Scientist: The target is a bacterial small, acid-soluble spore protein of the alpha/beta type: MAKKKEEKIDLNNIPEEEKVKYEIAEELGLLDKVLDSGWKSLSAKETGRIGGLMTKRKRENERKKNA

The starting design is a 94-residue minibinder: SLLSEEEIEAFEYAKQFLIWRMRALYEKKQEKSSEEYIFDENAAEEMILKLFAELFKFIEKNGASEEKVDEFLDEYFDENEKEIIEKVIKPAPQ

Computed backbone of the complex, before any changes:
Amino acid sequence: MAKKKEEKIDLNNIPEEEKVKYEIAEELGLLDKVLDSGWKSLSAKETGRIGGLMTKRKRENERKKNA
Amino acid sequence: SLLSEEEIEAFEYAKQFLIWRMRALYEKKQEKSSEEYIFDENAAEEMILKLFAELFKFIEKNGASEEKVDEFLDEYFDENEKEIIEKVIKPAPQ
């Protein structure tokens, strides 16, 4: 019963800057793990992959705004 | 000489991959230990520069597609994770 942080995660009330992180976690199949056990439950490899993909997603978003 | 957009993305991706991974390793080490550890920023930067040198050589030979870069990063980290931990995550000075 040590999962109170997950009860506070409201996917509809996530700061905009963090939405990309959750979207990437979902695409990698990690979202359930995060919601059940928190971000700290991810391996260093999983965490690193998310970090790399966030940068890629930010570059894609900047290109769309430049259109 | 000049890097393409694909190559620039590869370096930026690899840099963040390594940074987030090093920070996660630090956090996990600290959580499991009663001893205080520090994250050595200078050592972390040296590891990033080493990564860039190796990635540059890899890209010259193999290209910078996502699949190739991911293969490189998996192998690079498998070969270098122990050195990263030893150099970057240190017991705090007494």
């Amino acid at each position: 019963m040590a999962k109170k942080k997950e009860e506070k995660i409201d996917l509809n009330n996530i700061p905009e800057e963090e939405k990309v992180k959750y979207e990437i976690a979902e695409e990698l199949g990690l979202l359930d793990k995060v919601l059940d056990s928190g971000w700290k439950s991810l391996s260093a490899k999983e965490t690193g992959r998310i970090g790399g993909l966030m940068t890629k997603r930010k570059r894609e978003n900047e290109r769309k705004k430049n259109a | 000489s000049l890097l393409s957009e694909e190559e620039i993305e590869a370096f930026e991706y690899a840099k963040q991959f390594l940074i987030w991974r090093m920070r996660a390793l630090y956090e996990k080490k600290q959580e499991k230990s009663s001893e205080e550890y520090i994250f050595d920023e200078n050592a972390a930067e040296e590891m990033i520069l080493k990564l860039f040198a190796e990635l540059f050589k890899f890209i010259e030979k193999n290209g910078a597609s996502e699949e190739k870069v991911d293969e490189f990063l998996d192998e690079y980290f498998d070969e270098n994770e122990k050195e990263i931990i030893e150099k970057v995550i240190k017991p705090a000075p007494q």

Where do they meet?

Colleague: All structures and outcomes here are computed rather than measured, reflecting how a prediction model rates each variant's interface. The target site is mostly helical, with small residues (Ala44, Gly48, Gly51, Gly52) amid basic ones (Lys40, Lys45, Arg49, Lys56, Arg59, Arg63). The binder's first helix lies over the small residues, while acids on its first and third helices pair with the basic ones.

Scientist: What does Phe17Tyr + Phe77Thr do?

Colleague: Predicted affinity increases, and this variant becomes the incumbent, the design that subsequent mutations build on. In the first helix, Tyr17 rests against the target's Gly48 and Arg49, as phenylalanine does. Position 77, in the third helix, has no lasting target contact with either residue. The target's Lys45 switches its salt bridge from binder Asp74 to Asp78, but neither mutation can be credited alone.

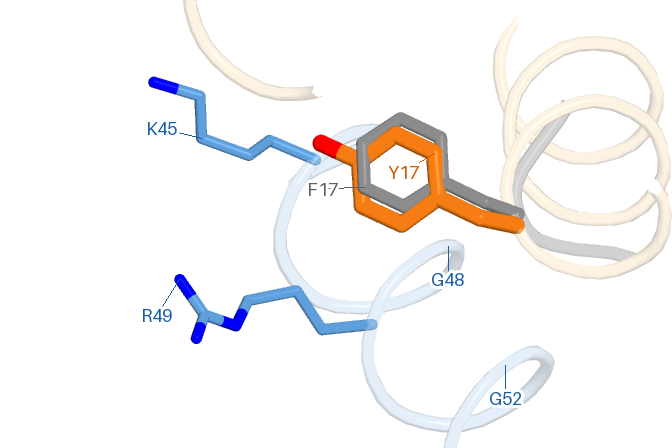
Phe17Tyr beside target Gly48 and Arg49, with the old side chain gray, the new one orange and target residues blue. Each close-up shows one of several predicted models, with close polar atoms joined by dashes; some don't hold up in repeat predictions, and the text doesn't count them.

Scientist: How about Gln16His + Glu31Lys?

Colleague: The pair underperforms badly in silico and is dropped. In the incumbent, these first-helix residues touch the target's Thr55 and form a salt bridge with its Lys40, respectively. The variant cannot be placed reliably, so its contacts are unknown. Lysine facing lysine could be repulsive, though the histidine may also contribute.

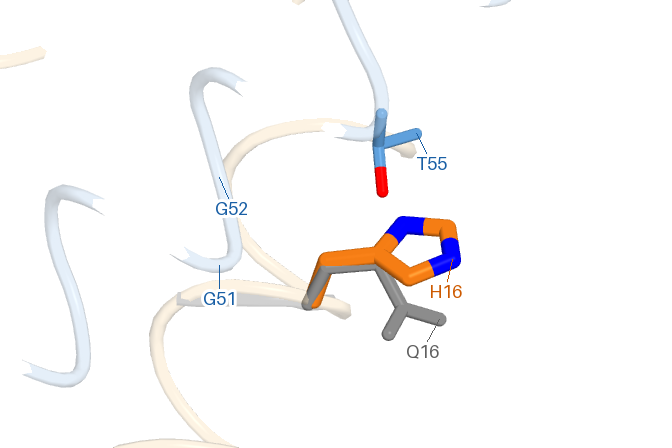
Gln16His, overlaid on the incumbent's pose, near target Gly51, Gly52 and Thr55.

Scientist: And Glu9Asp + Glu66Asp?

Colleague: The modelled interaction gets stronger, so both are kept. Glu9, in the first helix, lies against the target's Lys56 and Arg59, close to the like charge of its Glu60. Asp9 instead forms salt bridges with target Arg59 and Arg63, while Asp66 in the third helix preserves the bridge to Lys56. Arg59 also trades its bridge to binder Glu12 for one to Glu5. The shorter acid at 9 may reach the arginines with less repulsion, although this round doesn't isolate it.

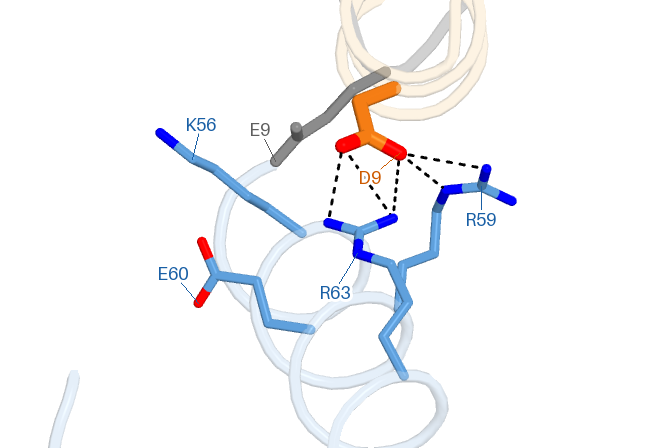
Glu9Asp among target Lys56, Arg59, Glu60 and Arg63.

Scientist: What comes of Arg21Tyr?

Colleague: The predicted effect is positive, and Tyr21 joins the incumbent. Both side chains sit against the target's Ala44 and Lys45 from the first helix. With the partners unchanged, a plausible reason is the removal of a positive charge beside Lys45.

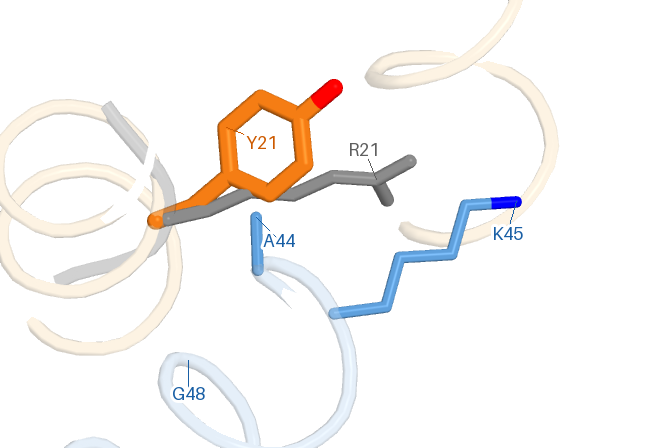
Arg21Tyr next to target Ala44, Lys45 and Gly48.

Scientist: What happens with Asp78Ser?

Colleague: Predicted affinity is about level, so Asp78 stays. Its salt bridge from the third helix to target Lys45 becomes a hydrogen bond, and binder Glu5 loses its bridge to Arg59. A neutral polar partner seems sufficient at 78.

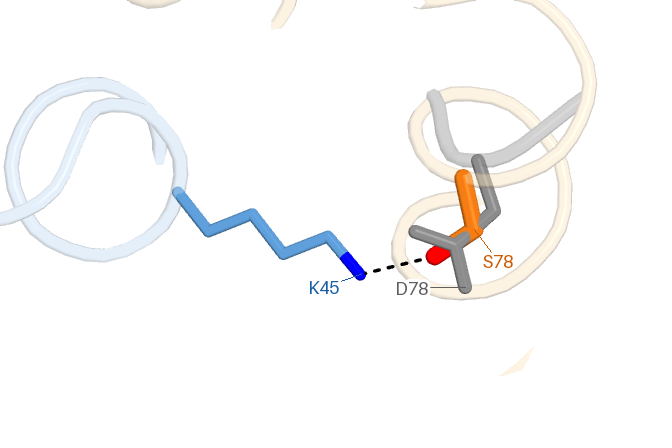
Asp78Ser beside target Lys45.

Scientist: And Gln16Ile?

Colleague: It performs much like the incumbent in silico and isn't adopted. Isoleucine keeps the contact with target Thr55 and adds Gly51 and Gly52, while binder Glu5 settles against Arg63. The extra contact brings no evident benefit.

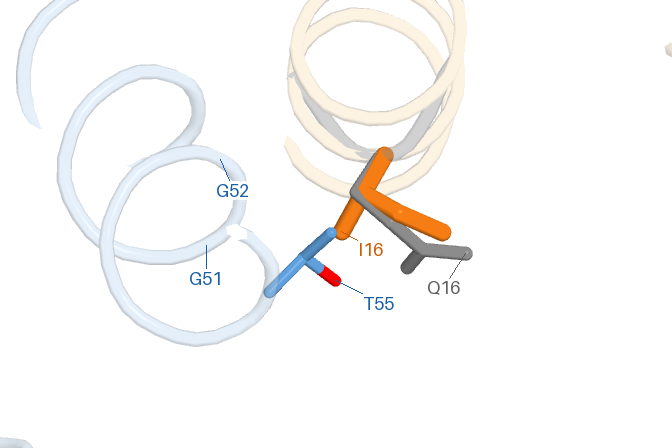
Gln16Ile with target Gly51, Gly52 and Thr55.

Scientist: What about Asp40Leu + Met47Gln?

Colleague: The predicted effect is neutral, and the incumbent stands. Binder position 40 is in a loop and 47 is in the second helix, and neither engages the target consistently before or after. Binder Glu5 loses its bridge to Arg59 at no apparent cost.

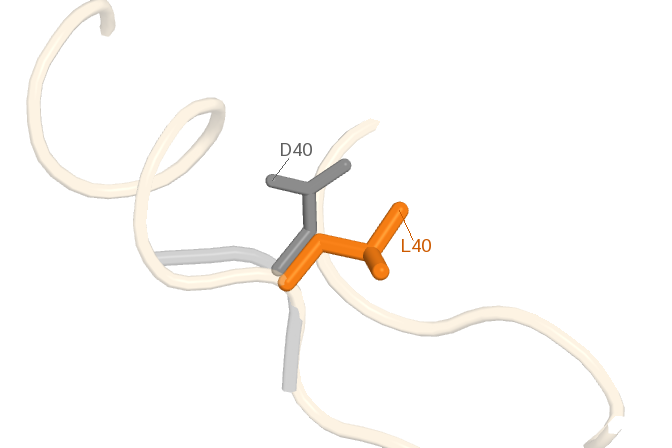
Asp40Leu, with no target residue near enough to draw.

Scientist: How does Glu12Leu + Asp78Asn fare?

Colleague: The modelled interaction is about as strong as before, so neither is retained. Leu12, in the first helix, leans on target Arg59 just as glutamate does, suggesting that this contact needs no charge. Asn78 replaces the salt bridge to target Lys45 with a hydrogen bond, echoing serine.

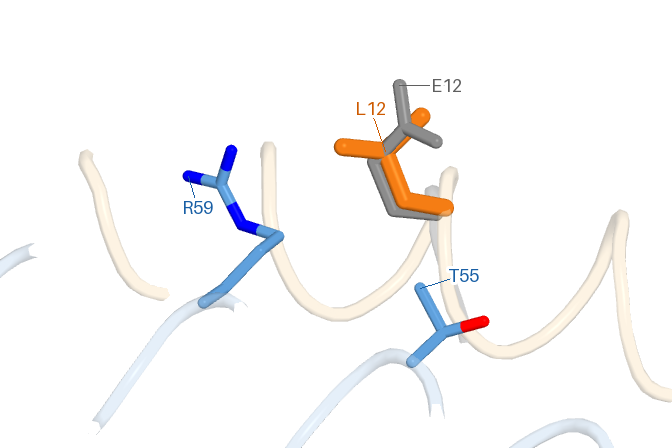
Glu12Leu near target Thr55 and Arg59.

Scientist: And the round with Tyr13Lys + Ala24Leu?

Colleague: Predicted affinity decreases sharply, and both are discarded. In the incumbent's first helix, Tyr13 covers the target's Gly52 and Leu53, and Ala24 fits against its Ala44 and Thr47. No dependable arrangement emerges for the variant. Lysine may sacrifice aromatic packing while bringing positive charge to a basic surface, and leucine may be too bulky, but their effects can't be separated.

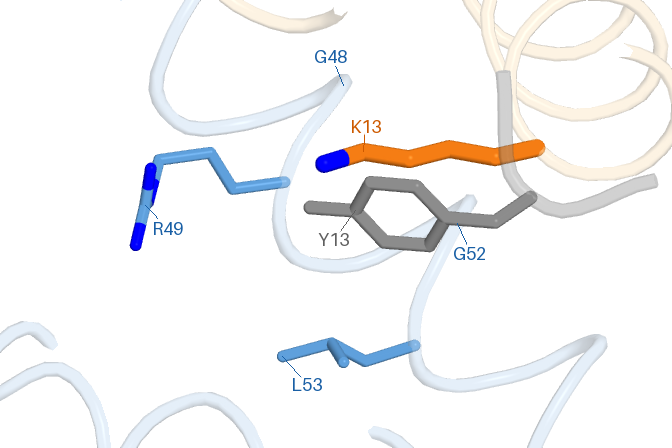
Tyr13Lys with target Gly48, Arg49, Gly52 and Leu53.

Scientist: What does Tyr21Met give?

Colleague: No real change in predicted affinity, so Tyr21 remains. Methionine meets the same target residues, Ala44 and Lys45. That supports the idea that losing arginine's charge matters more here than gaining a ring.

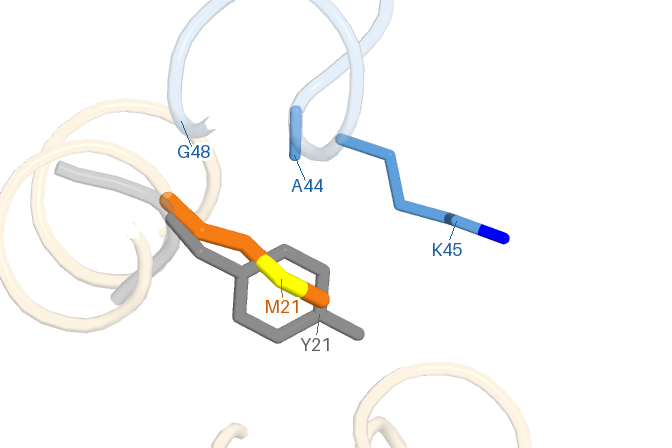
Tyr21Met beside target Ala44, Lys45 and Gly48.

Scientist: How about Asp9Tyr + Tyr17Val?

Colleague: The modelled interaction gets weaker, and the incumbent holds. Tyr9 touches target Arg59 but lacks aspartate's bridges to Arg59 and Arg63. Val17 reaches target Gly48 but no longer Arg49. Elsewhere in the binder, Glu12 takes over from Glu5 in pairing with Arg59, and Trp20 gains contact with Gly48. The missing charge, the smaller side chain at 17, or both could be responsible.

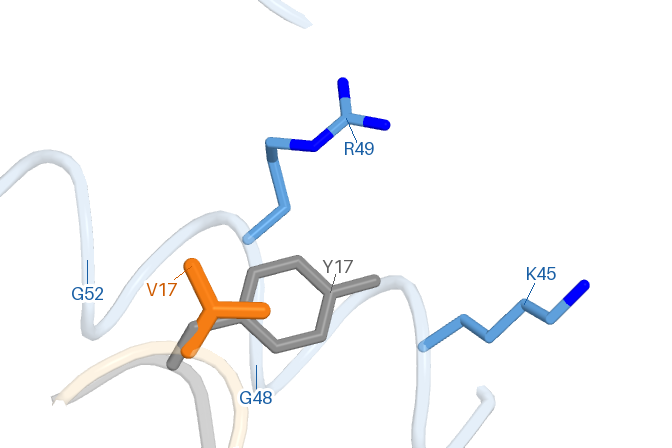
Tyr17Val near target Gly48 and Arg49.

Scientist: And Tyr17Phe + Trp20Asn?

Colleague: This pair roughly matches the incumbent in silico and isn't carried forward. Phe17 still lies on target Gly48 and Arg49, so the hydroxyl looks dispensable. In the first helix, Trp20 spans the target's Lys21, Thr47, Gly51 and Met54, whereas Asn20 meets only Gly51. Binder Glu5 loses its Arg59 bridge and rests against Arg63. The contacts don't explain why losing so much packing is tolerated.

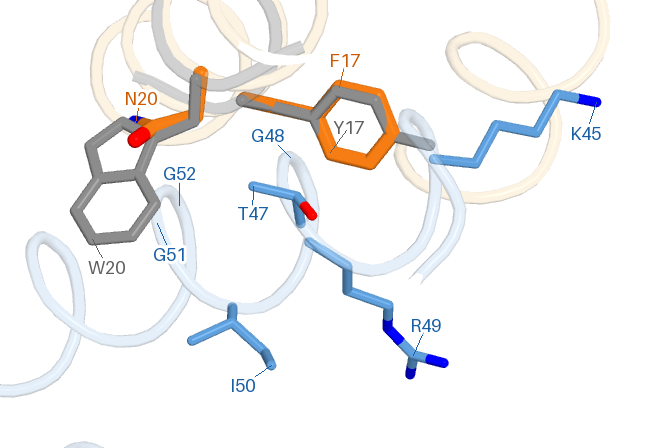
Trp20Asn and Tyr17Phe with target Thr47, Gly48, Arg49 and Gly51.

Scientist: What about Trp20Asp?

Colleague: Predicted affinity hardly moves, and Trp20 stays. Aspartate touches only target Thr47, while binder Gln16 picks up Gly51 and Gly52, perhaps compensating. This single mutation suggests the large ring is less important than it looks.

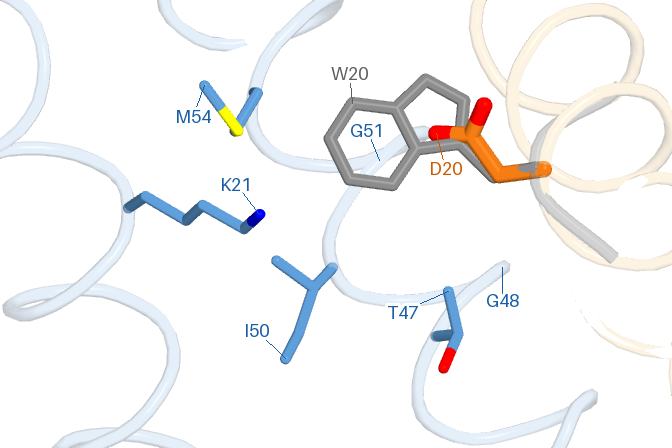
Trp20Asp among target Lys21, Thr47, Gly51 and Met54.

Scientist: What happens with Asp9Gln + Thr77Glu?

Colleague: The predicted effect is negative, so neither is kept. Gln9 lies against target Lys56 and Arg59, without aspartate's bridges to the arginines. Glu77 presses on target Lys45, which threonine only grazes. The bridges from binder Glu5 to Arg63 and Asp78 to Lys45 also disappear. This again points to the acid at 9, though Glu77 may share the blame.

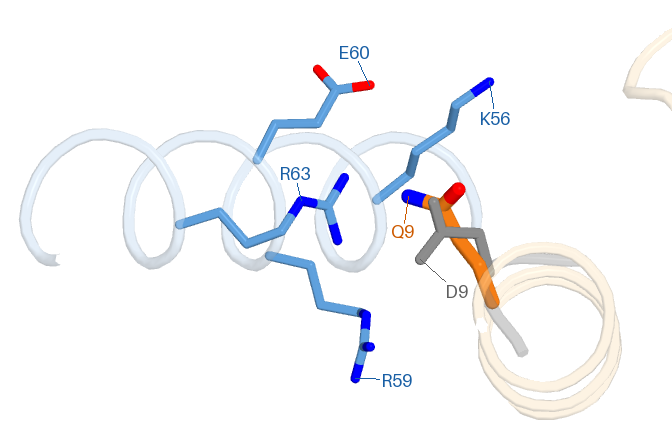
Asp9Gln near target Lys56, Arg59, Glu60 and Arg63.

Scientist: How does Tyr21Trp + Asp74Gln do?

Colleague: The modelled interaction is essentially unchanged, leaving the incumbent in place. Trp21 keeps the contacts with target Ala44 and Lys45. Binder Asp74, which bridges to Lys45 again in the incumbent, gives way to a hydrogen-bonding glutamine. Both positions appear accommodating.

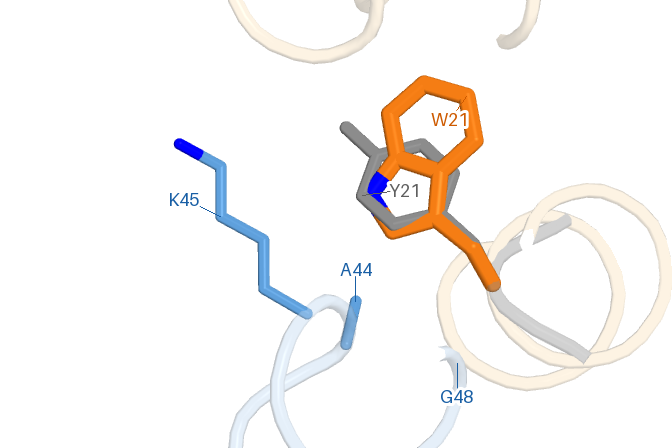
Tyr21Trp next to target Ala44, Lys45 and Gly48.

Scientist: And Leu25Val?

Colleague: It is about even in silico and isn't adopted. Leucine reaches from the first helix to target Ala44, which the shorter valine only brushes, and binder Glu5 adds contact with Arg63. Close packing at 25 seems to contribute little.

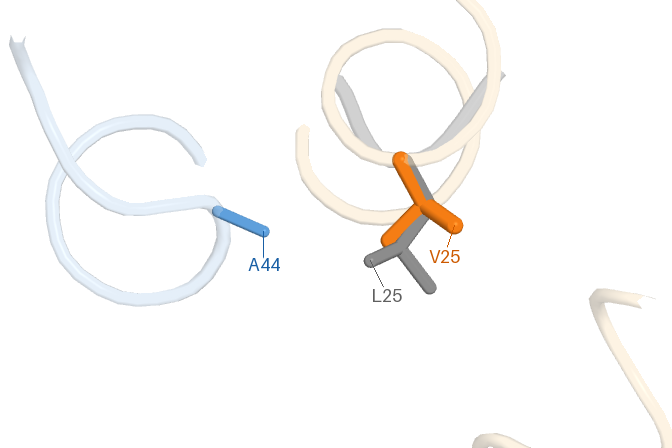
Leu25Val beside target Ala44.

Scientist: Which design ranks highest overall?

Colleague: The one carrying Glu9Asp + Phe17Tyr + Arg21Tyr + Glu66Asp + Phe77Thr, which far outperforms the start in silico and has a confidently predicted interface: SLLSEEEIDAFEYAKQYLIWYMRALYEKKQEKSSEEYIFDENAAEEMILKLFAELFKFIEKNGASDEKVDEFLDEYTDENEKEIIEKVIKPAPQ

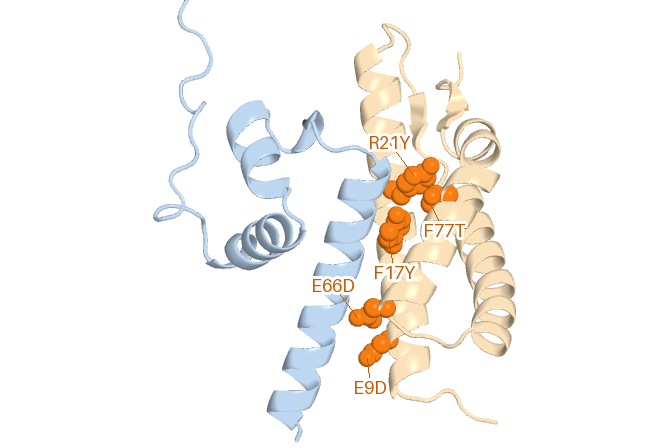
The whole final complex, with the target pale blue, the binder pale orange and side chains that differ from the start as orange spheres.

Scientist: So what does this target want from a binder?

Colleague: The predictions favor a helix that lays uncharged side chains over the target's alanine and glycine patch, with acids facing the surrounding lysines and arginines. The clearest evidence is at binder position 21, where tyrosine beats arginine, and methionine or tryptophan serves about as well. Paired mutations suggest, less firmly, aspartate at 9 for the target's Arg59 and Arg63, aromatic rings at 13 and 17, a small residue at 24 and an acid at 31.

The top design also pairs binder Asp66 and Asp70 with target Lys56 and Arg49, and hydrogen-bonds binder Lys28 to the target's backbone, though no round directly tests removing these interactions. Binder positions 12, 16, 20 and 25 tolerate some substitution, and either 74 or 78 can be neutral and polar. The predictions argue against combinations that remove the acid at 9, crowd position 24 or point positive charge at this already basic surface.